Single-residue edits in a nanobody designed against ATP synthase F1 subunit epsilon

The target was ATP synthase F1 subunit epsilon from the Patescibacteria group.

Target sequence: MNKLSLKIITIDKIAFEGEAIAVTVPAKDGLITVYANHTPLISVLSSGVISVKKENEEKTDFKISEGVLEVRQGSNVLVLTDKAEVLIKAS

Starting nanobody, numbered sequentially along the chain: QVQLQESGGGLVQAGGSLRLSCAASAASGTILLMGWYRQAPGKERAAAAAAYKDYFFRAADSVKGRFTISRDNAKNTVYLQMNSLKPEDTAVYYCAALALDGPLQRYWGQGTQVTVSS

Folding the sequences together gives this model.
């Protein structure tokens, strides 16, 4: 599958920078899942969990505070948030 | 490169208001986020408020309800309206920007002093 570029950014640091198959975010009106080649989109995010799906079914989750999702041209996806912490899970 | 110019600081009595401005100029790249940090004497610099375009506005818990950030995208300028000021708000207030032009980079202004007298 095609990949997107994801950056999860706080005012203090870059919490994540890498490629993904899909990213699922807690938008104000419900979950949004973004794949590569998604049309441009800006959405406000609530506190919750961002789920990043990588190749080989691997997933990484981040607990975030409120923020914003921006899907840009060229499969570039940005998440801006106040806080982002990796949620470590067994495989 | 991004250059930031703060203004609007000064001396104010407790309970008063100030409005800070930060104008940004960029030679290249895209300014994603603009915000305000503050550094009180003897303390670490801490985030006070942040704005992403006209969609996402956040204030730190310590100033929530008293400070409001806004942004004029046409002028690449952010404003921090500070109401109900307290002596503990005394600090140097720095404008900061995160810009994307290839790598993501953070830029800082020179700072503007805010002093709140009792």
């Amino acid at each position: 599958m095609n990949k997107l570029s994801l950056k999860i950014i706080t005012i203090d640091k870059i919490a994540f920078e890498g490629e993904a198959i899909a990213v699922t975010v807690p938008a104000k009106d419900g979950l949004i899942t973004v794949y590569a080649n998604h049309t441009p989109l800006i959405s406000v995010l609530s506190s919750g969990v961002i789920s990043v799906k990588k190749e080989n079914e691997e997933k990484t989750d981040f607990k975030i505070s409120e923020g914003v999702l921006e899907v840009r041209q060229g499969s570039n996806v940005l998440v801006l948030t106040d806080k982002a912490e990796v949620l470590i899970k067994a495989s | 490169q991004v250059q930031l110019q703060e203004s609007g600081g000064g001396l104010v009595q407790a309970g008063g208001s100030l409005r800070l401005s930060c104008a940004a100029s960029a030679a290249s790249g895209t300014i994603l986020l603009m915000g305000w940090y503050r550094q009180a004497p003897g303390k670490e610099r801490a985030a006070a408020a942040a704005a992403y375009k006209d969609y996402f506005f956040r204030a730190a818990d310590s100033v929530k309800g008293r400070f409001t950030i806004s942004r004029d995208n046409a002028k690449n300028t952010v404003y921090l309206q500070m109401n109900s000021l307290k002596p503990e708000d005394t600090a140097v207030y720095y404008c900061a920007a995160l810009a994307l032009d290839g790598p993501l980079q953070r830029y800082w202004g020179q700072g503007t002093q805010v002093t709140v007298s009792s």

All structures and binding outcomes described here were predicted computationally, and none was measured in an experiment.

(1) Ala99Ser was made in CDR3 of the starting binder, where the alanine had no stable contact with the target. The edit was predicted to improve binding and was carried forward. The serine made no stable contact either, but the backbone of neighbouring Leu100 gained a hydrogen bond to target Arg72, and binder Asp101 formed a salt bridge with that arginine. Binder Leu32 left target Leu78, and binder Arg106 lost its hydrogen bond to the backbone of target Asp12. The benefit was probably indirect, arising from how the small polar side chain set the shape of the loop.

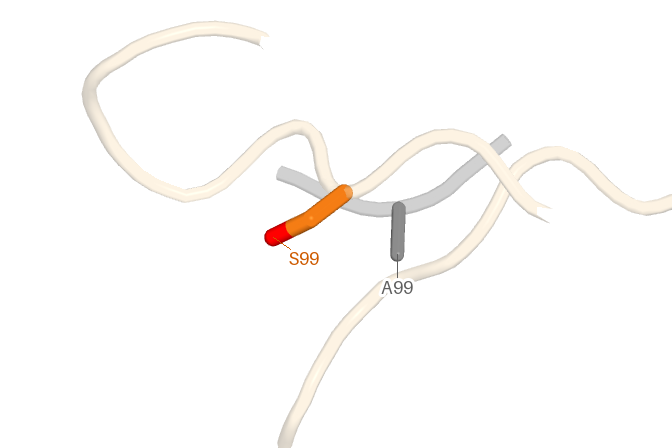
Ala99Ser, with no target residue near enough to draw; close-ups show the old side chain in gray, the new one in orange and target residues in blue. Only one of the repeated predictions is pictured each time, with dashes for its possible hydrogen bonds; the description keeps to bonds found in a majority of the models.

(2) Phe57Pro replaced a CDR2 ring that lay against target Gly67, Val68, Leu80, Thr81 and Asp82. The variant was predicted to bind more weakly than the best design so far. The proline had no lasting contact, and the binder shifted, losing the links from Leu100 and Asp101 to target Arg72. New contacts from binder Leu32, Phe56 and Arg58 did not compensate. Proline probably could not cover the same surface, and it may also have constrained the backbone.

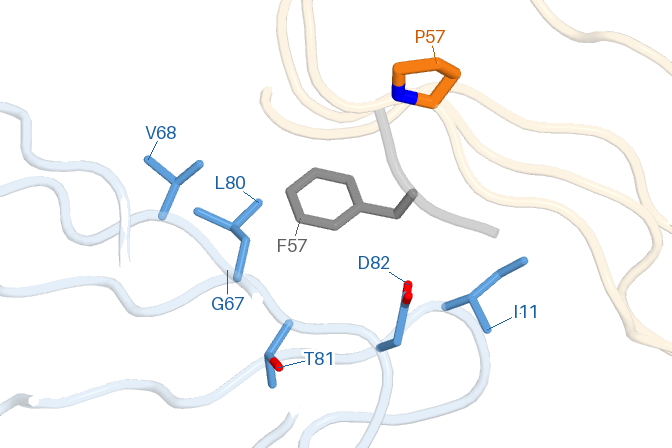
Phe57Pro, shown with target Ile11, Gly67, Val68, Leu80, Thr81 and Asp82.

(3) Tyr55Val altered a CDR2 residue that rested on a hydrophobic patch formed by target Ile42, Val44 and Val68. The variant was modelled as a weaker binder than the best design so far. Valine reached the same residues, so the pattern of contacts did not explain the decline. The smaller side chain may have buried the patch less completely.

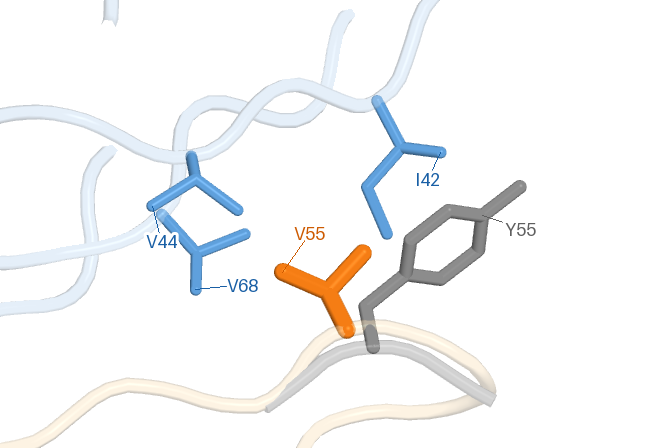
Tyr55Val beside target Ile42, Val44 and Val68, with the old binder superimposed on the new pose.

(4) Arg106Lys exchanged one positive residue for another in CDR3, where the arginine only grazed target Thr10 and Ile11. The edit weakened predicted binding. This was despite hydrogen bonds from the lysine to the backbone of target Ile11 and Asp12. The contacts offered no explanation, and the added bonds were evidently no guarantee of a better design.

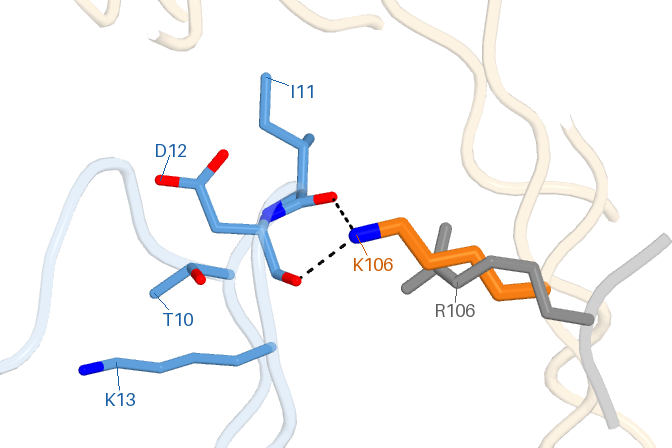
Arg106Lys, shown with target Thr10, Ile11, Asp12 and Lys13.

(5) Tyr52Phe removed the hydroxyl from a CDR2 tyrosine that hydrogen-bonded to target Glu70 and packed against Glu70 and Leu80. Compared with the best design so far, the variant was expected to bind less tightly. The phenylalanine touched target Val68, Glu70 and Leu80 but could not form the hydrogen bond. The binder moved, pulling Phe57 off target Thr81 and Asp82 and Leu100 away from target Arg72, although Phe56 and Arg58 found new partners. The hydroxyl probably helped to hold the ring, and with it the binder, in position.

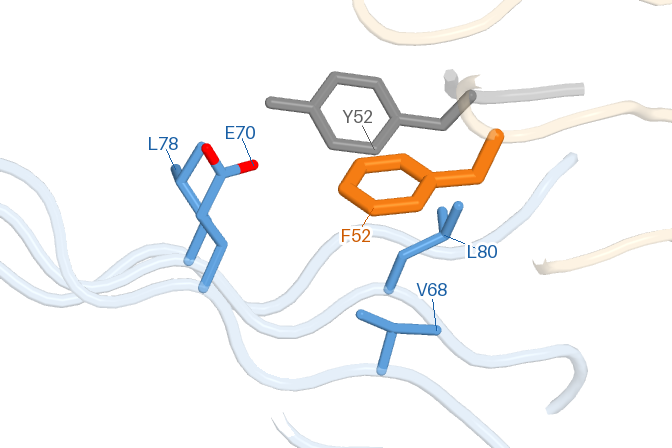
Tyr52Phe, shown with target Val68, Glu70, Leu78 and Leu80.

(6) Arg106Asn placed a shorter, neutral side chain at the CDR3 position that lightly brushed target Thr10 and Ile11. In this binder, the edit was a setback for predicted binding. The asparagine made no stable contact with the target. Because lysine had also fared worse, loss of charge alone could not account for both results. The arginine may have served a role that its sparse contacts did not reveal.

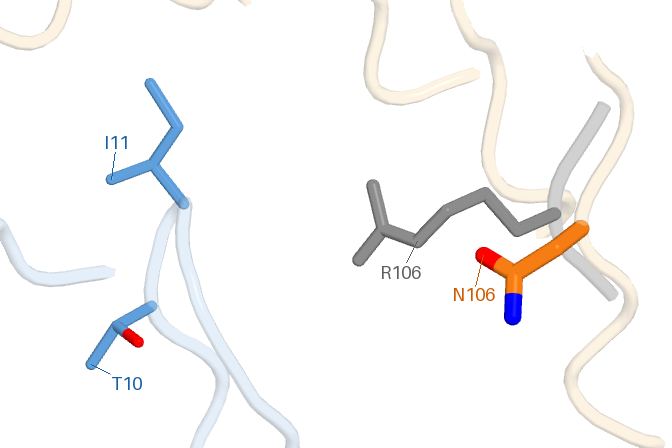
Arg106Asn, shown with target Thr10 and Ile11.

(7) Tyr52Trp enlarged the CDR2 ring that bonded to target Glu70 and lay against Leu80. Overall, the variant was computed to bind the target more weakly. Tryptophan kept a hydrogen bond to Glu70 and packed against target Leu78 and Leu80, but the binder again changed position. Its Phe56 and Arg58 gained contacts, while Tyr55 left target Val68 and Phe57 left target Thr81 and Asp82. Together with the phenylalanine result, this suggested that the site needed both a hydrogen-bond donor and the particular shape of tyrosine.

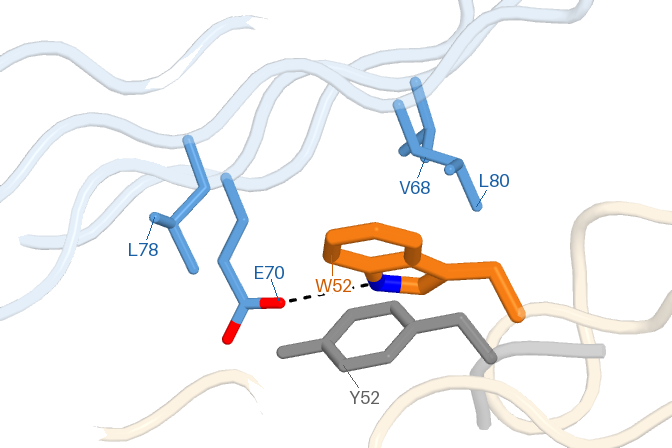
Tyr52Trp, shown with target Val68, Glu70, Leu78 and Leu80.

(8) Tyr55Glu introduced a negative charge where the binder's tyrosine covered target Ile42, Val44 and Val68. The variant was predicted to be a weaker binder than the best design so far. Glutamate touched only Ile42, and the binder settled differently. Its Arg58 gained a salt bridge to target Asp82, but Phe57 and Leu100 lost contacts. A carboxylate is costly to bury against nonpolar residues, and this result and the valine result both pointed to a preference for a large, mostly hydrophobic side chain.

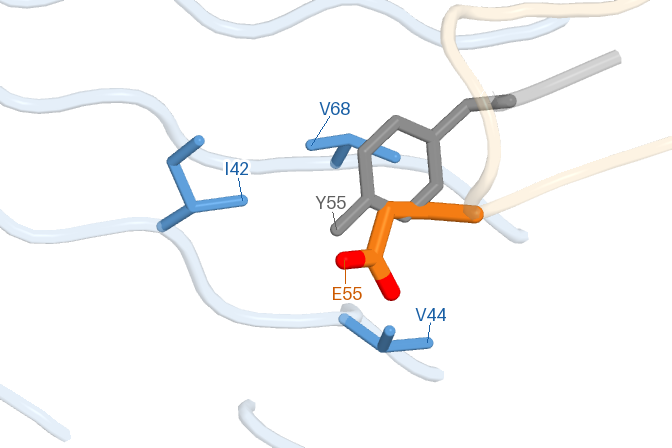
Tyr55Glu, shown with target Ile42, Val44 and Val68.

(9) Lys53Val replaced the CDR2 lysine that formed a salt bridge with target Glu70. The edit greatly weakened predicted binding. The variant could not be placed on the target with confidence, so no new contacts could be assigned. Valine has neither the reach nor the charge to pair with a glutamate, and the salt bridge was probably an important anchor.

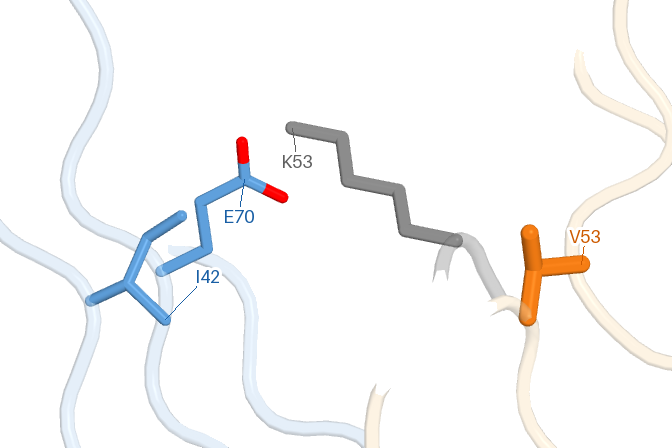
Lys53Val, shown with target Ile42 and Glu70.

(10) Tyr52Glu put an acidic residue in place of the binder ring that engaged target Glu70 and Leu80. Relative to the best design so far, the variant was expected to bind less tightly. The glutamate formed a salt bridge with target Arg72 and still touched Leu80, but it sat close to the like charge of Glu70. The binder rearranged, gaining contacts through Ile31, Tyr55 and Phe56, while Tyr37 lost its packing with target Ile11 and Phe57 left target Thr81 and Asp82. Repulsion and the missing ring probably outweighed the gains. Every replacement of Tyr52 had displaced Phe57 in this way, consistent with the tyrosine setting the position of CDR2.

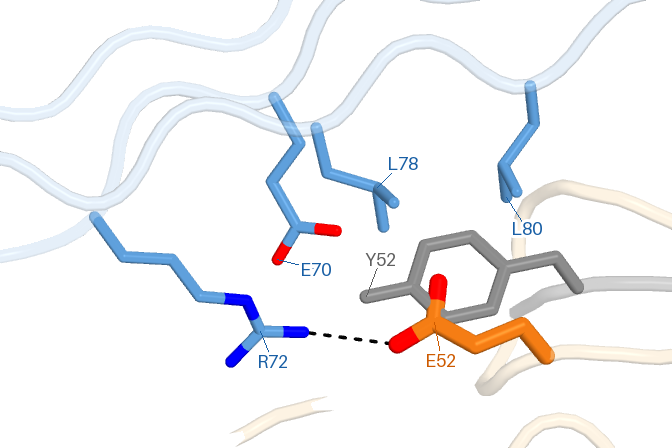
Tyr52Glu, shown with target Glu70, Arg72, Leu78 and Leu80.

(11) Ser99Val changed the CDR3 serine, which had no stable contact with the target. Introduced into this binder, the edit was predicted to impair binding. Valine likewise made no lasting contact, and the bonds from binder Leu100 and Asp101 to target Arg72 disappeared. These bonds had also been absent with alanine, which supported the inference that serine favored a loop shape able to reach Arg72.

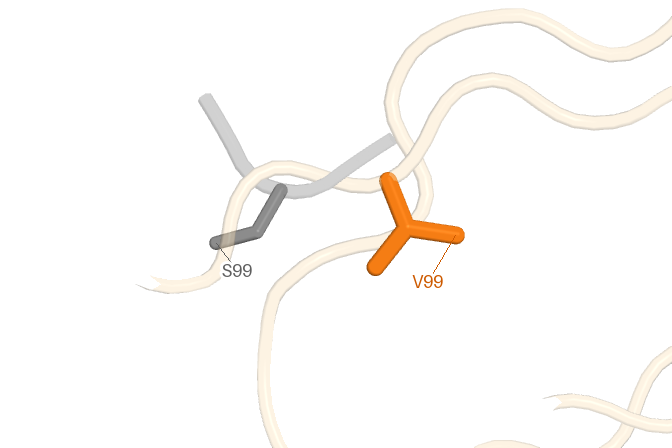
Ser99Val, with no target residue near enough to draw.

(12) Leu100Arg altered the CDR3 residue whose backbone hydrogen-bonded to target Arg72. The variant was computed to bind the target far more weakly. No reliable binding position emerged for it. Arginine has the same backbone groups as leucine, so the side chain was the likely cause. Its positive charge may have been repelled by target Lys7 and Arg72 and poorly accommodated near Ile9 and Leu78.

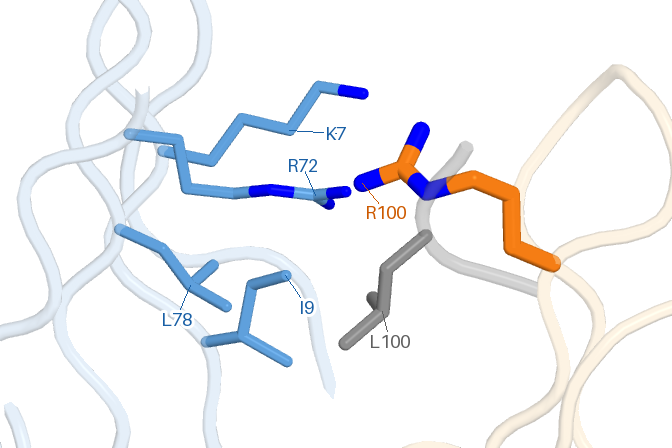
Leu100Arg, shown with target Lys7, Ile9, Arg72 and Leu78.

(13) Ile31Glu replaced a CDR1 residue that made only glancing contact with target Arg72. The variant was predicted to be a stronger binder than the best design so far, and the edit was retained alongside Ala99Ser. The glutamate packed against Arg72, although no salt bridge was seen in this structure. An acidic side chain probably suited the positive surroundings better than a hydrophobic one.

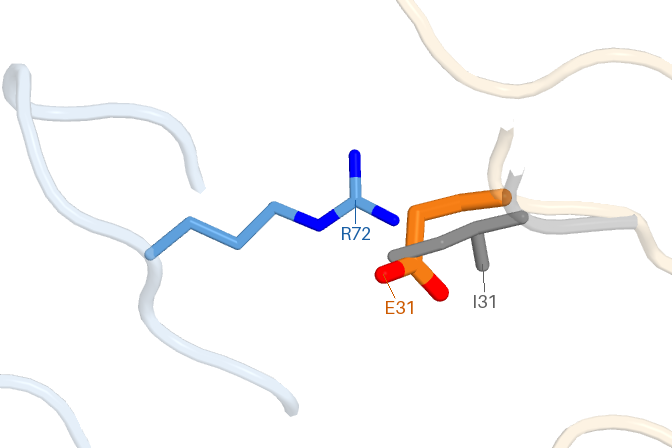
Ile31Glu, shown with target Arg72.

(14) Asp101Trp exchanged the CDR3 aspartate, which was salt-bridged to target Arg72, for a large aromatic residue. The edit greatly strengthened predicted binding and was added to Ala99Ser/Ile31Glu. The tryptophan lay across target Glu70, Arg72, Asn76 and Leu78, while binder Leu100 gained a backbone hydrogen bond to target Lys7 and packed against Leu80. In exchange, binder Glu31 no longer packed against Arg72, Tyr52 lost its packing with Glu70 and a hydrogen bond it had by then made to Arg72, and Lys53 came near the like charge of Arg72. Broad burial of these strand residues by the indole ring was probably worth more than the salt bridge it replaced.

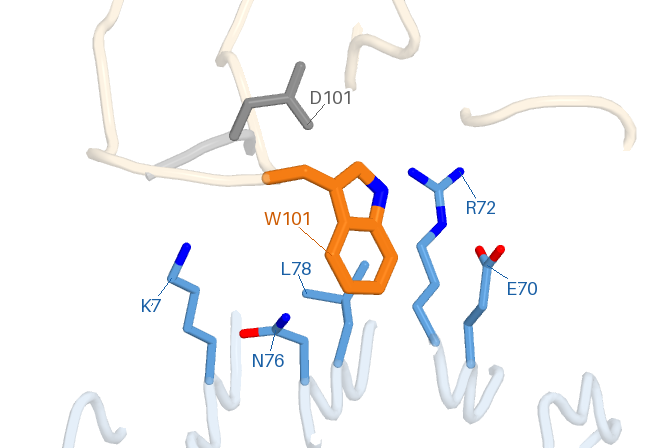
Asp101Trp, shown with target Lys7, Glu70, Arg72, Asn76 and Leu78.

(15) Gly102Val added a side chain to a CDR3 residue whose backbone hydrogen-bonded to target Lys7. Against the best design so far, the variant was expected to bind much less tightly. Valine made no stable contact, the backbone of binder Leu100 also lost its bond to Lys7, and binder Leu104 left target Glu17. Glycine permits backbone angles that valine disfavors, and the loop probably needed that freedom to approach Lys7.

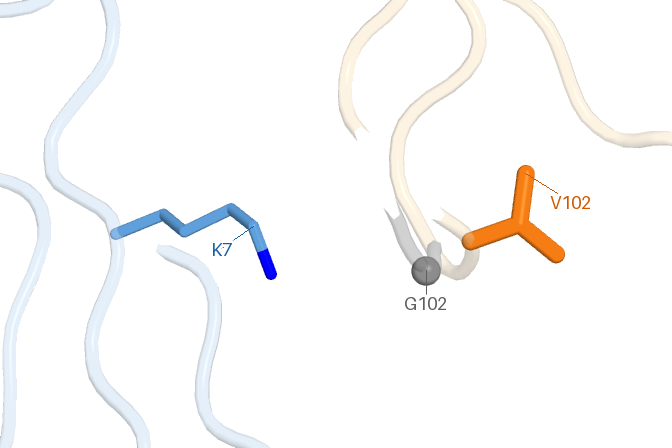
Gly102Val, shown with target Lys7.

(16) Leu104Trp enlarged a CDR3 residue that nestled against target Lys7, Ile9, Ile14 and Glu17. The edit was a large setback for predicted binding. Tryptophan kept only the contacts with Ile9 and Ile14. Binder Leu98 came away from target Ile9 and Tyr52 from target Leu78, although Leu33 reached target Ile11. The ring was probably too bulky for this site and disturbed the packing around it.

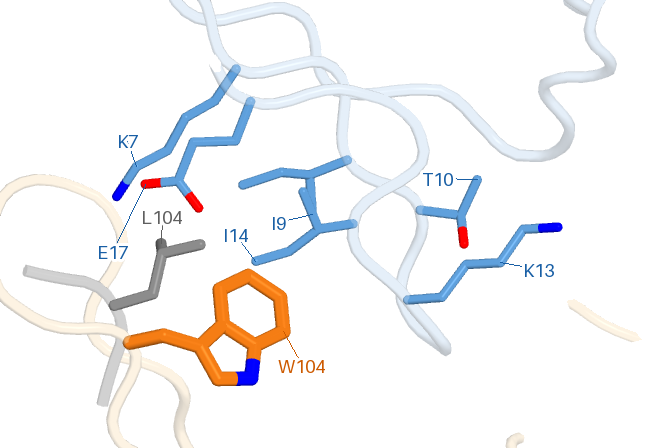
Leu104Trp, shown with target Lys7, Ile9, Thr10, Lys13, Ile14 and Glu17.

The best design overall was Ile31Glu/Ala99Ser/Asp101Trp. It was predicted to bind far better than the starting nanobody, and its interface was modelled with confidence. In that structure, binder Glu31 formed a salt bridge with target Arg72.

Final sequence: QVQLQESGGGLVQAGGSLRLSCAASAASGTELLMGWYRQAPGKERAAAAAAYKDYFFRAADSVKGRFTISRDNAKNTVYLQMNSLKPEDTAVYYCAALSLWGPLQRYWGQGTQVTVSS

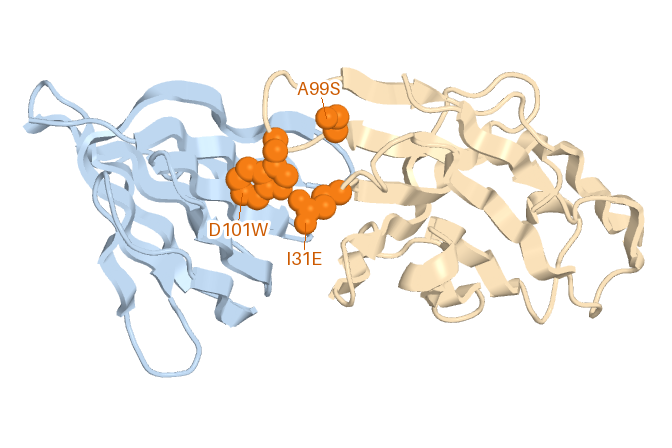
The final complex, with the target in pale blue, the binder in pale orange and the side chains that differ from the start as orange spheres.

The predictions favored a binder that covered the target's exposed strands with well-fitted aromatic and aliphatic side chains. In CDR2, this meant Tyr52 bonding to target Glu70 above Leu78 and Leu80, positive Lys53 paired with Glu70, Tyr55 over target Ile42 and Val68, and Phe57 against target Leu80, Thr81 and Asp82. Around target Arg72, they favored an acidic residue at binder position 31 and a broad ring at 101. The rest of CDR3 fared best with serine at 99, leucine at 100, glycine at 102 to let the backbone reach target Lys7, leucine at 104 against target Ile9 and Ile14, and arginine at 106. Framework Tyr37, Ala47 and Ala50 met target Ile11 but were not varied.

The predictions disfavored an acid at binder position 52 beside target Glu70, charge at 55 on the hydrophobic patch, and arginine at 100 near target Lys7 and Arg72. They also disfavored removing the charge at 53 or the rings at 55 and 57, placing valine at 99 or 102, and adding bulk at 52 or 104.